# Redesigning a Helical Minibinder Against Spore-Associated Protein A

A tryptophan stands out on the surface considered here: a broad, flat aromatic side chain on a strand, with glycines close by in the sequence. Glycine has no side chain, so the surface around it offers mostly bare backbone. The target is spore-associated protein A from Streptomyces, and the binder is a minibinder of 67 residues, built largely from helices.

Target sequence: MRRTLATAAALTLSFTGLGVATAPGAFAATAGASEYGCPGSLIDTYNTPASGEVWGQLRLYYSSANGGTNCAVLLAKKYYGKSHYMEVGINITGSSNNKLDYGAYSYYAGPVTVTSTNGHCIDLGGGEDNGGIWAGRSLKGVHCG

Starting binder sequence: NEAEEAFEAIKKLIEKYAKSPEQQEFALKMLKIQYDVLKEQGNLTLEALERIATRIMDFLKGFEDVQ

Co-folded model of the target and the binder:
Amino acid sequence: MRRTLATAAALTLSFTGLGVATAPGAFAATAGASEYGCPGSLIDTYNTPASGEVWGQLRLYYSSANGGTNCAVLLAKKYYGKSHYMEVGINITGSSNNKLDYGAYSYYAGPVTVTSTNGHCIDLGGGEDNGGIWAGRSLKGVHCG
Amino acid sequence: NEAEEAFEAIKKLIEKYAKSPEQQEFALKMLKIQYDVLKEQGNLTLEALERIATRIMDFLKGFEDVQ
């Protein structure tokens, strides 16, 4: 299949008693740390594409662990629940060490994580393809120290 | 059949222009996933494949620019 609700939501067994880390989608805006497998706390969101009809949302999480950890996911919105091509990526600006996740997904792509980010800018991006039409966004040199 | 020929042509471009085995693996997987999705949707056209190829080639060229 692909990264579906079932995989990420394995932590829904967040019957771990927290009740705050539950199904993606409706909880994407309200859930805290470790959402979609990202450590840390949500620090930014970006609609994809940047303008026009919104297809998805890039989410960026930060943890102070490991010299600063940045983690990204791309949530499906327009095609939520329908298998379609999704990709998300992150890297330290200037580095060729890109962390990418891509596939035929229904709910989200990611997580993708880079460490040792304190004092550096990061690049992140992602998008979706449906019917050969791409809708995505790329941000370069953001969240600099 | 035209789509299969286009797929193979794009695959050869990826193999020629990828700068490392890792980049080649990523790009070939991106191609295959998108091809299979289009086929399943009934949207496997040469125009769609051209758009995908352009994006993948830009990915390979943009390793310095990241995306």

The tryptophan is Trp134 of the target. Near it in the chain are Gly131 and Gly132, and the same face carries acidic residues (Glu87, Asp129), basic ones (Lys82, Lys140) and the aromatic Tyr85 and Tyr102. A binder can therefore offer charge, nonpolar surface or hydrogen bonds, and the question is which to place where.

Nothing here is measured: the structures are computed, and each effect comes from comparing how a structure prediction model rates the interfaces. Each mutant is made from the parent, the best design so far, and replaces it only if it is predicted to be better. The starting binder is the first parent. The model places it against the target without confidence, so its contacts cannot be read.

## A48D

A change is made to the binder on helix 3: A48D. Ala48 is small and nonpolar, and no reliable contact can be assigned to it in the parent. The predicted outcome for binding is a decline, and the parent stays.

Asp48 has no dependable contact either. The change brings in a negative charge, which may be unwelcome on a surface that already holds acids, but without a trustworthy pose this remains a guess.

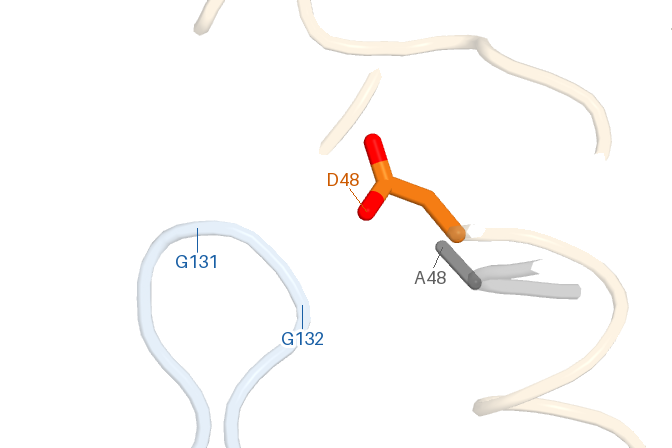
Close-up of A48D, with the old side chain in gray, the new one in orange and the target's Gly131 and Gly132 in blue. Throughout, dashed lines are the polar contacts of just the one model drawn; the text counts only contacts that most of the models share.

## R55I

Arg55 lies further along helix 3, long and positively charged. What it touches in the parent is unknown, again for want of a confident pose. The R55I variant looks, by prediction, like a worse binder than the running best, so Arg55 is kept.

Ile55 cannot be placed with confidence. The mutant gives up a positive charge that could in principle serve an acidic target residue, though no contact shows it doing so here.

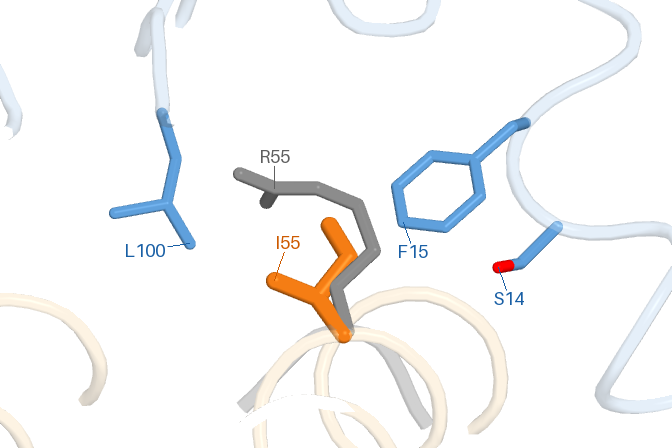
Close-up of R55I, with the old binder laid onto the new pose and the target's Ser14, Phe15 and Leu100 drawn.

## R51L

Arg51 sits one helical turn before Arg55, and its partners in the parent are equally uncertain. Under the R51L variant, interaction with the target is predicted to be disfavoured. The parent is unchanged.

Leu51 settles into no reliable contact. As with R55I, a charged side chain gives way to a nonpolar one; loss of charge is a possible cause, not a demonstrated one.

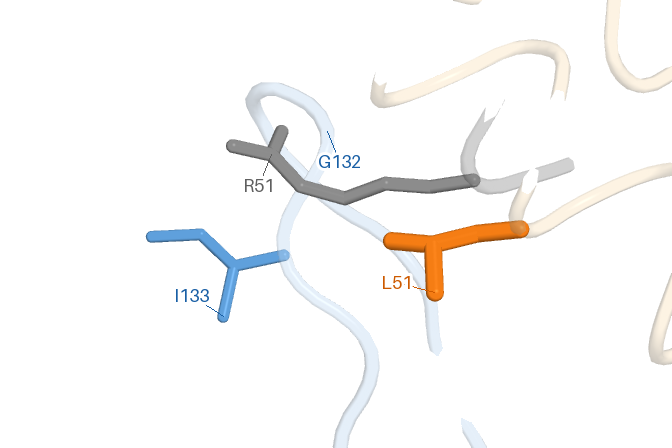
Close-up of R51L, with the target's Gly132 and Ile133 drawn.

## F26A and I33Y

Two changes on helix 2 come together. F26A trims a large aromatic side chain to a methyl group, while I33Y swaps a branched nonpolar side chain for a larger aromatic one with a hydroxyl. Neither old residue has a readable contact. Consider the pair, which is predicted to worsen binding; it is not carried forward.

The new residues have no confident contacts, and nothing separates the effect of one change from that of the other.

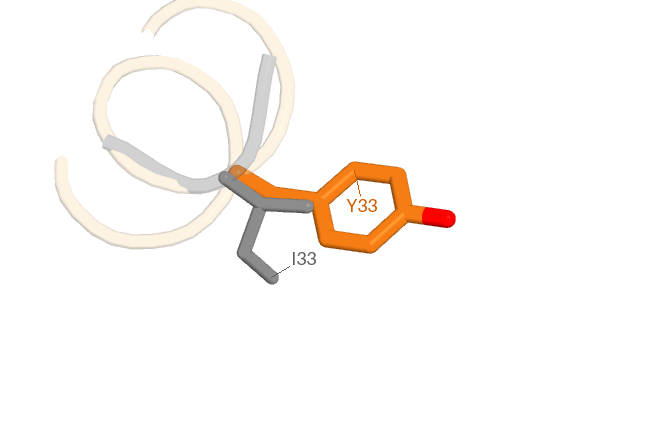
Close-up of I33Y, with the old binder laid onto the new pose and no target residue close enough to be drawn.

## I33A and R51K

This mutant shortens Ile33 on helix 2 to alanine and replaces Arg51 on helix 3 with lysine, which keeps the positive charge. The parent still offers no contacts to compare. In this model, the I33A and R51K pair renders the binder less sticky toward the target, as a prediction, and both original residues stay.

The pose remains unconfident. I33A removes nonpolar surface, which may matter, but the two changes cannot be told apart.

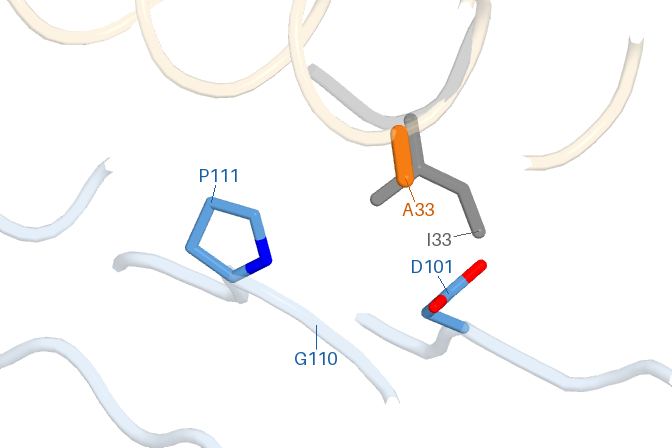
Close-up of I33A, with the old binder laid onto the new pose and the target's Asp101, Gly110 and Pro111 drawn.

## F26M

Position 26 on helix 2 returns, now with methionine in place of phenylalanine. Phe26 has no contact that can be read in the parent. The F26M variant, set against the running best, is predicted to be a much stronger binder of the target, and it becomes the new parent.

Now there is a contact to describe: Met26 lies against the target's Leu100 and Tyr102. A flexible nonpolar side chain suits these nonpolar and aromatic neighbours. Phenylalanine is nonpolar too, so polarity alone does not explain the gain.

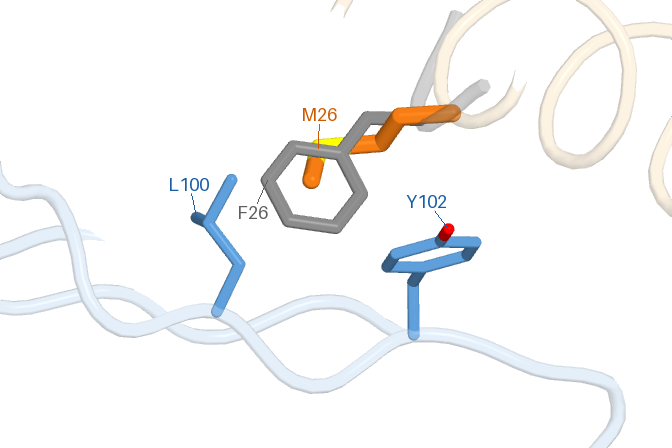
Close-up of F26M, with the target's Leu100 and Tyr102 drawn.

## F59Y and F63A

In the new parent, Phe59 near the end of helix 3 rests on the target's Leu100, and Phe63 in the loop beyond makes only slight contact with Asn98. The mutant adds a hydroxyl at one position (F59Y) and removes an aromatic ring at the other (F63A). The predicted outcome for binding is a steep decline, and the parent is retained.

The confident pose is gone, and both contacts with it. Loss of nonpolar surface is a plausible contributor, but the pair does not show which change does the harm.

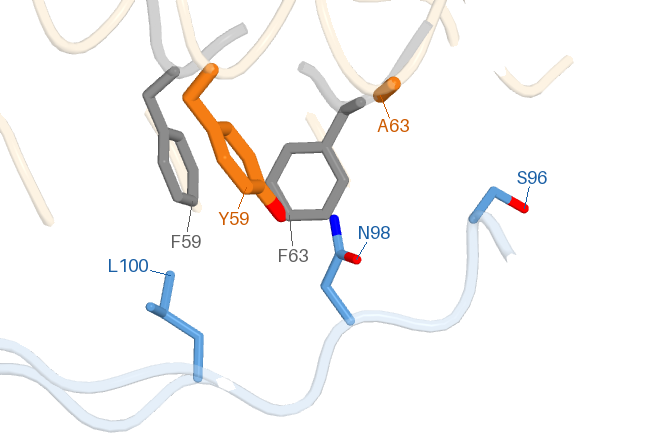
Close-up of F59Y and F63A, with the target's Ser96, Asn98 and Leu100 drawn.

## L38I

Leu38, on helix 2, packs against the target's Gly131. L38I exchanges it for an isomer of the same size and polarity, branched closer to the backbone. The L38I variant looks like a far worse binder than the running best, by prediction, so Leu38 stays.

Ile38 has no confident contact. Since size and polarity hardly change, the shape of the side chain is the likeliest reason.

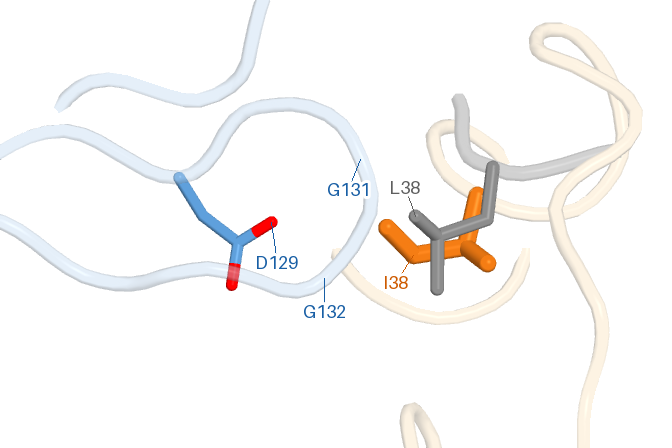
Close-up of L38I, with the target's Asp129, Gly131 and Gly132 drawn.

## F59R

Position 59 is changed again, this time alone. Phe59 still packs on the target's Leu100, and F59R replaces its ring with a long, positively charged side chain. Under this variant, interaction with the target is predicted to be favoured, and F59R joins the parent.

Arg59 forms a salt bridge with the target's Glu87 in place of the packing on Leu100. The pairing of opposite charges probably accounts for the gain.

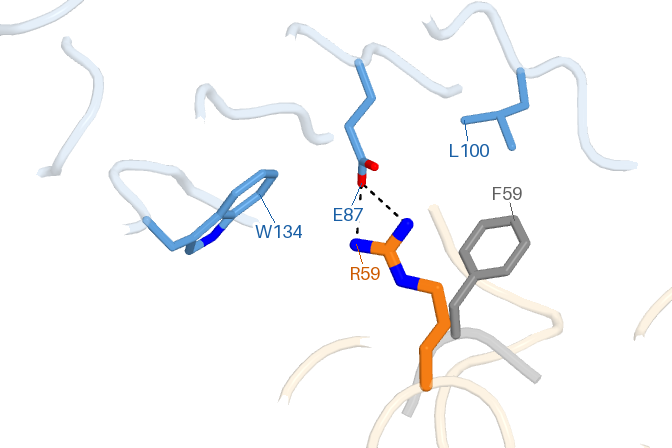
Close-up of F59R, with the target's Glu87, Leu100 and Trp134 drawn.

## E64F

Glu64, in the C-terminal loop, has no lasting contact with the target. Consider E64F, which replaces its negative charge with an aromatic ring and is predicted to improve binding. Phe64 is carried forward.

The new side chain only grazes the target's Ser138. That is too little to explain the result, and the contacts offer no better reason.

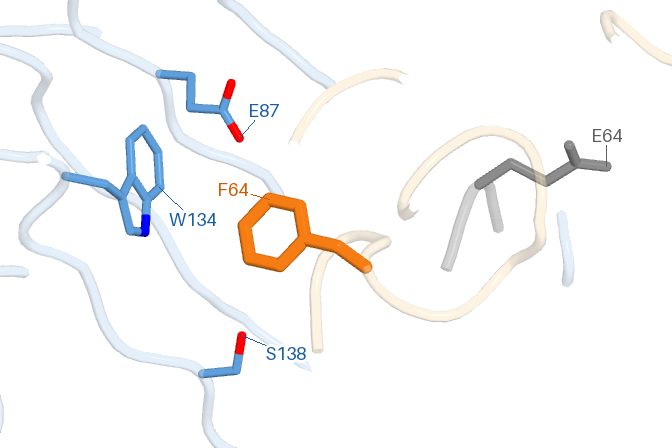
Close-up of E64F, with the old binder laid onto the new pose and the target's Glu87, Trp134 and Ser138 drawn.

## I52F and V66I

Ile52 on helix 3 lightly touches the target's Asp129, while Val66 in the loop uses its backbone to hydrogen-bond Ser138. Both changes, I52F and V66I, add bulk. In this model, the pair renders the binder far less sticky toward the target, as a prediction, and the parent stands.

Phe52 still meets Asp129 only lightly. Ile66 loses the bond to Ser138 and has slight contacts with Asn91, Ser95 and Lys140. Elsewhere, the binder's Gln34 gains packing and a hydrogen bond at Asp129, which evidently does not compensate. The added bulk may disturb the fit, but the two changes are not separated.

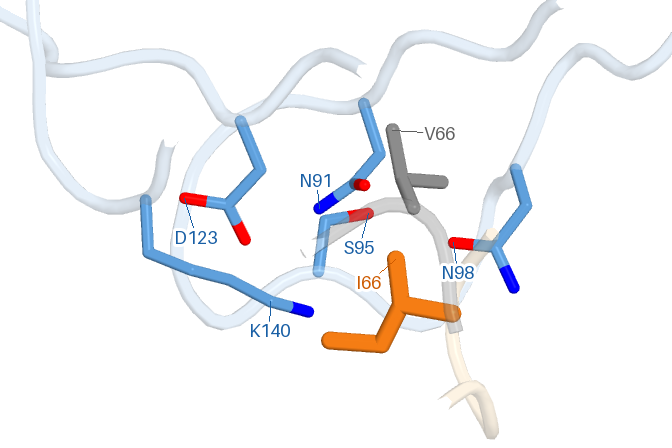
Close-up of V66I, with the old binder laid onto the new pose and the target's Asn91, Ser95, Asn98, Asp123 and Lys140 drawn.

## R51V

Arg51 now has a visible role on helix 3: it packs on the target's Ile133. R51V substitutes a short, uncharged side chain. The variant, set against the running best, is predicted to be a much weaker binder of the target, and Arg51 remains.

Val51 makes only light contact with Asp129, Gly132 and Trp134. It is probably too short to replace the packing on Ile133, and it also gives up the positive charge.

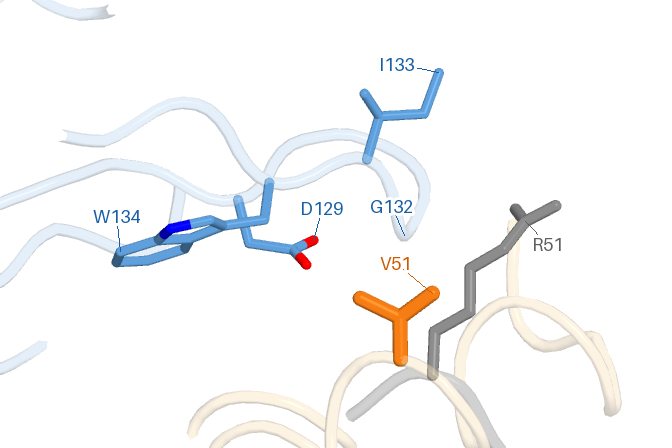
Close-up of R51V, with the target's Asp129, Gly132, Ile133 and Trp134 drawn.

## V37L

A change is made to the binder on helix 2: V37L. Val37 packs on the target's His84 and Ala104, and leucine extends it slightly. The predicted outcome for binding is essentially no change, so the parent keeps valine.

Leu37 holds both contacts and reaches Tyr85 as well. The extra nonpolar contact seems to add little.

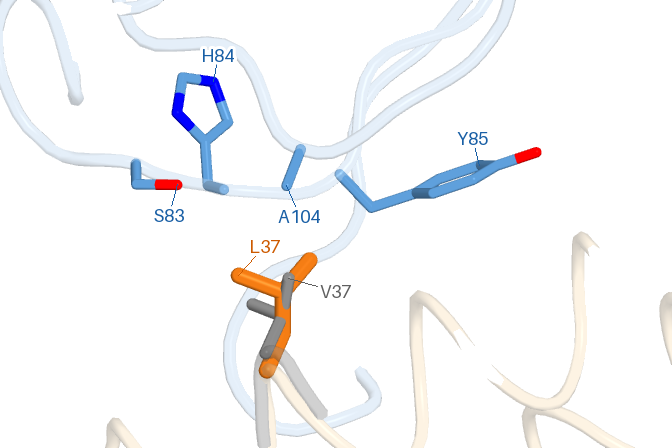
Close-up of V37L, with the target's Ser83, His84, Tyr85 and Ala104 drawn.

## Q67W

Gln67, the last residue of the binder, just grazes the target's Ser138. Q67W puts the largest aromatic side chain there. The variant looks, by prediction, like neither a better nor a worse binder than the running best, and it is not carried forward.

Yet the contacts multiply. Trp67 packs across Glu87, Val88, Gly89, Leu100, Leu124, Gly125, Gly126 and Ser138, its side chain hydrogen-bonds the backbone of Gly89, and the binder's Val66 gains packing on Asn91. The contacts do not explain why so much new surface brings no predicted benefit.

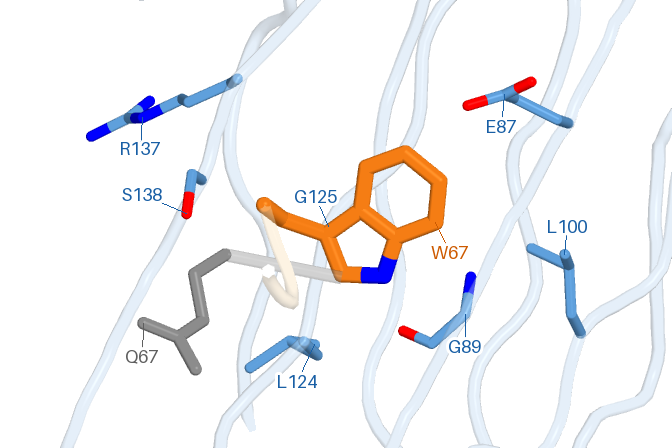
Close-up of Q67W, with the target's Glu87, Gly89, Leu100, Leu124, Gly125, Arg137 and Ser138 drawn.

## R59N

The parent's Arg59 holds its salt bridge with the target's Glu87. R59N installs a shorter, polar side chain with no charge. Under this variant, interaction with the target is predicted to be disfavoured, and Arg59 is kept.

Asn59 finds no lasting contact. Without a positive charge it cannot form the salt bridge, which is the likely reason for the loss.

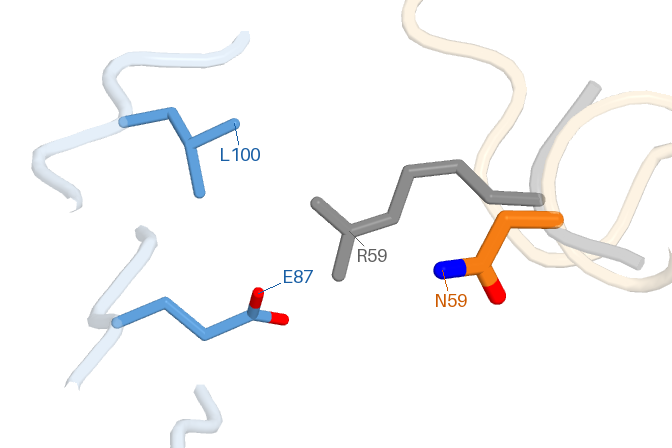
Close-up of R59N, with the target's Glu87 and Leu100 drawn.

## R51K and R59L

Two arginines on helix 3 change together: Arg51, which packs on the target's Ile133, becomes lysine, and Arg59, which pairs with Glu87, becomes leucine. Consider R51K with R59L, which is predicted to worsen binding severely. The parent is unchanged.

Lys51 only brushes Gly132, and Leu59 has no steady partner. Losing the salt bridge probably contributes, but the share belonging to R51K cannot be isolated.

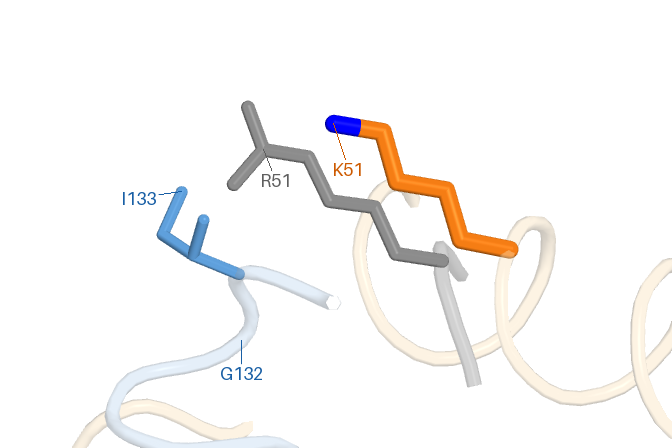
Close-up of R51K, with the target's Gly132 and Ile133 drawn.

## R59Y

This mutant replaces the salt-bridging Arg59 with tyrosine, an uncharged aromatic. In this model, R59Y renders the binder far less sticky toward the target, as a prediction, and the parent keeps its arginine.

Tyr59 packs on Leu100, but the bond to Glu87 is lost. Nearby, the binder's Arg51 trades its packing on Ile133 for a side-chain hydrogen bond to the backbone of Gly132, and Ile33 loses its packing on Ala104. Here, too, the missing charge pair is the simplest explanation.

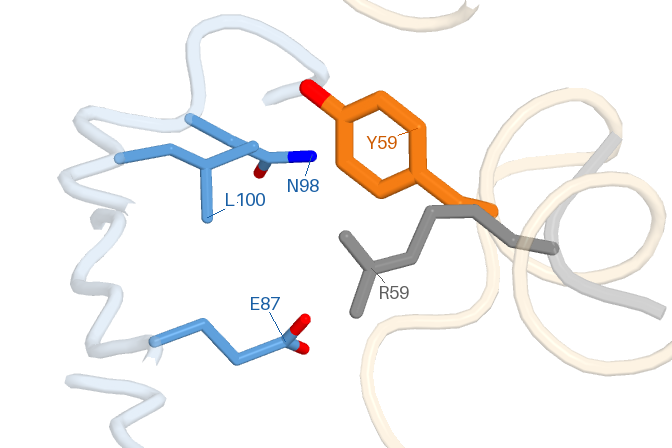
Close-up of R59Y, with the target's Glu87, Asn98 and Leu100 drawn.

## V37I

Val37 is tested once more, against the same target neighbours, His84 and Ala104. V37I adds one carbon and keeps the branching next to the backbone. The variant, set against the running best, is predicted to be a weaker binder of the target, and valine stays.

Ile37 keeps both contacts and adds Tyr85, just as leucine does, so that contact cannot explain the decline. What differs is that the binder's Gln41 loses its hydrogen bond to the backbone of Gly131, a possible cause.

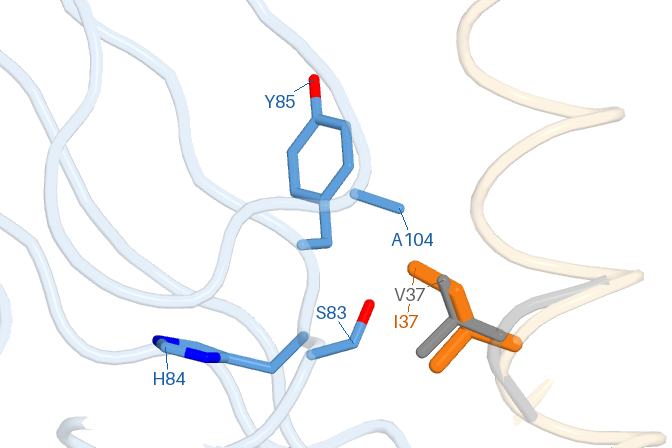
Close-up of V37I, with the target's Ser83, His84, Tyr85 and Ala104 drawn.

## Q41H and F63P

Gln41, at the end of helix 2, uses its side chain to hydrogen-bond both Asn130 and the backbone of Gly131. Phe63, in the loop, has no steady contact. Q41H and F63P are made together. The predicted outcome for binding is an improvement, and the pair enters the parent.

His41 now packs on Lys82 and His84, and its side chain bonds to the backbone of Ser83. Pro63 and Phe64 both hydrogen-bond Asn98 through their own backbones, and Arg55 reaches the backbone of Gly132. In exchange, Met26 loses Leu100 and Val37 loses Ala104. The new polar contacts may outweigh these losses, but credit cannot be divided between the two changes.

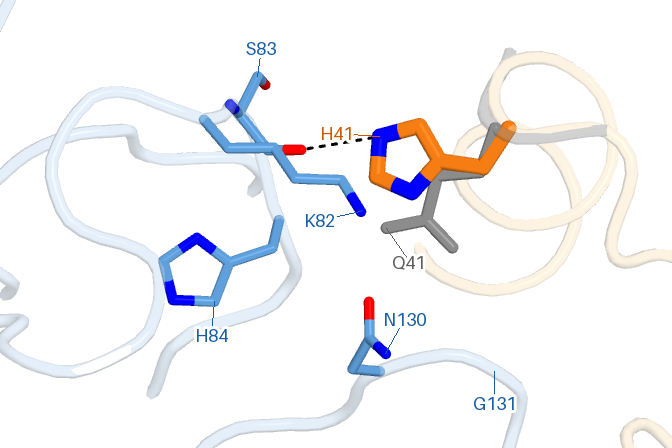
Close-up of Q41H, with the target's Lys82, Ser83, His84, Asn130 and Gly131 drawn.

## The final design

This last mutant is the overall best. It combines F26M, F59R, E64F, Q41H and F63P, and is predicted to bind far better than the starting binder, with a confident pose.

Final binder sequence: NEAEEAFEAIKKLIEKYAKSPEQQEMALKMLKIQYDVLKEHGNLTLEALERIATRIMDRLKGPFDVQ

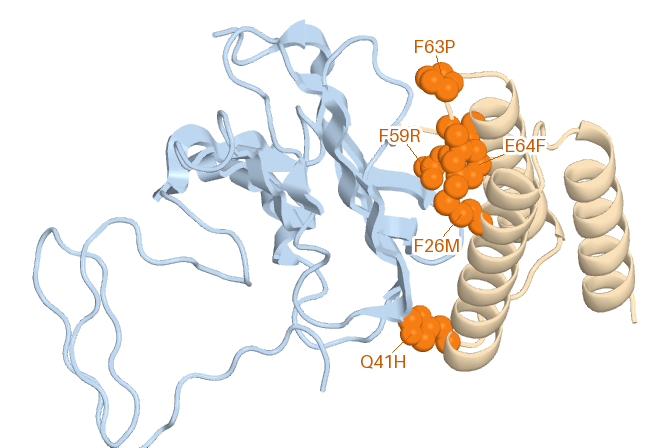
The whole final complex, with the target in pale blue, the binder in pale orange and the side chains that differ from the start shown as orange spheres.

## What this target wants from a binder

The predictions favor a nonpolar strip on helix 2 facing Tyr85, Tyr102 and the nearby glycines. Position 26 does best with methionine. Position 38 wants leucine, since even isoleucine is costly. Position 37 accepts valine or leucine but not isoleucine. Ile33 touches Tyr85, Tyr102, Gly103 and Ala104 in the final model, though it was changed only alongside other residues, so its own importance is unproven.

Helix 3 calls for arginine. At position 59 it pairs with Glu87, and asparagine and tyrosine both fare worse; leucine fails too, but only in company with R51K. At position 51, leucine and valine are each predicted to weaken binding, while lysine appears only in losing pairs. Arg55 ends in a salt bridge with Asp129, which fits the earlier decline with isoleucine, although that test began without a confident pose.

Around the loop, phenylalanine is favored over glutamate at position 64, for reasons the contacts leave open. Histidine at 41 and proline at 63 are favored as a pair. Asp65 pairs with Lys140 in the final model but was never varied.

The changes to avoid are those that strip positive charge from helix 3, add an acid at position 48, or reshape the snug contact at Leu38. Nor should contacts simply be counted: tryptophan at position 67 gains many, with no predicted advantage.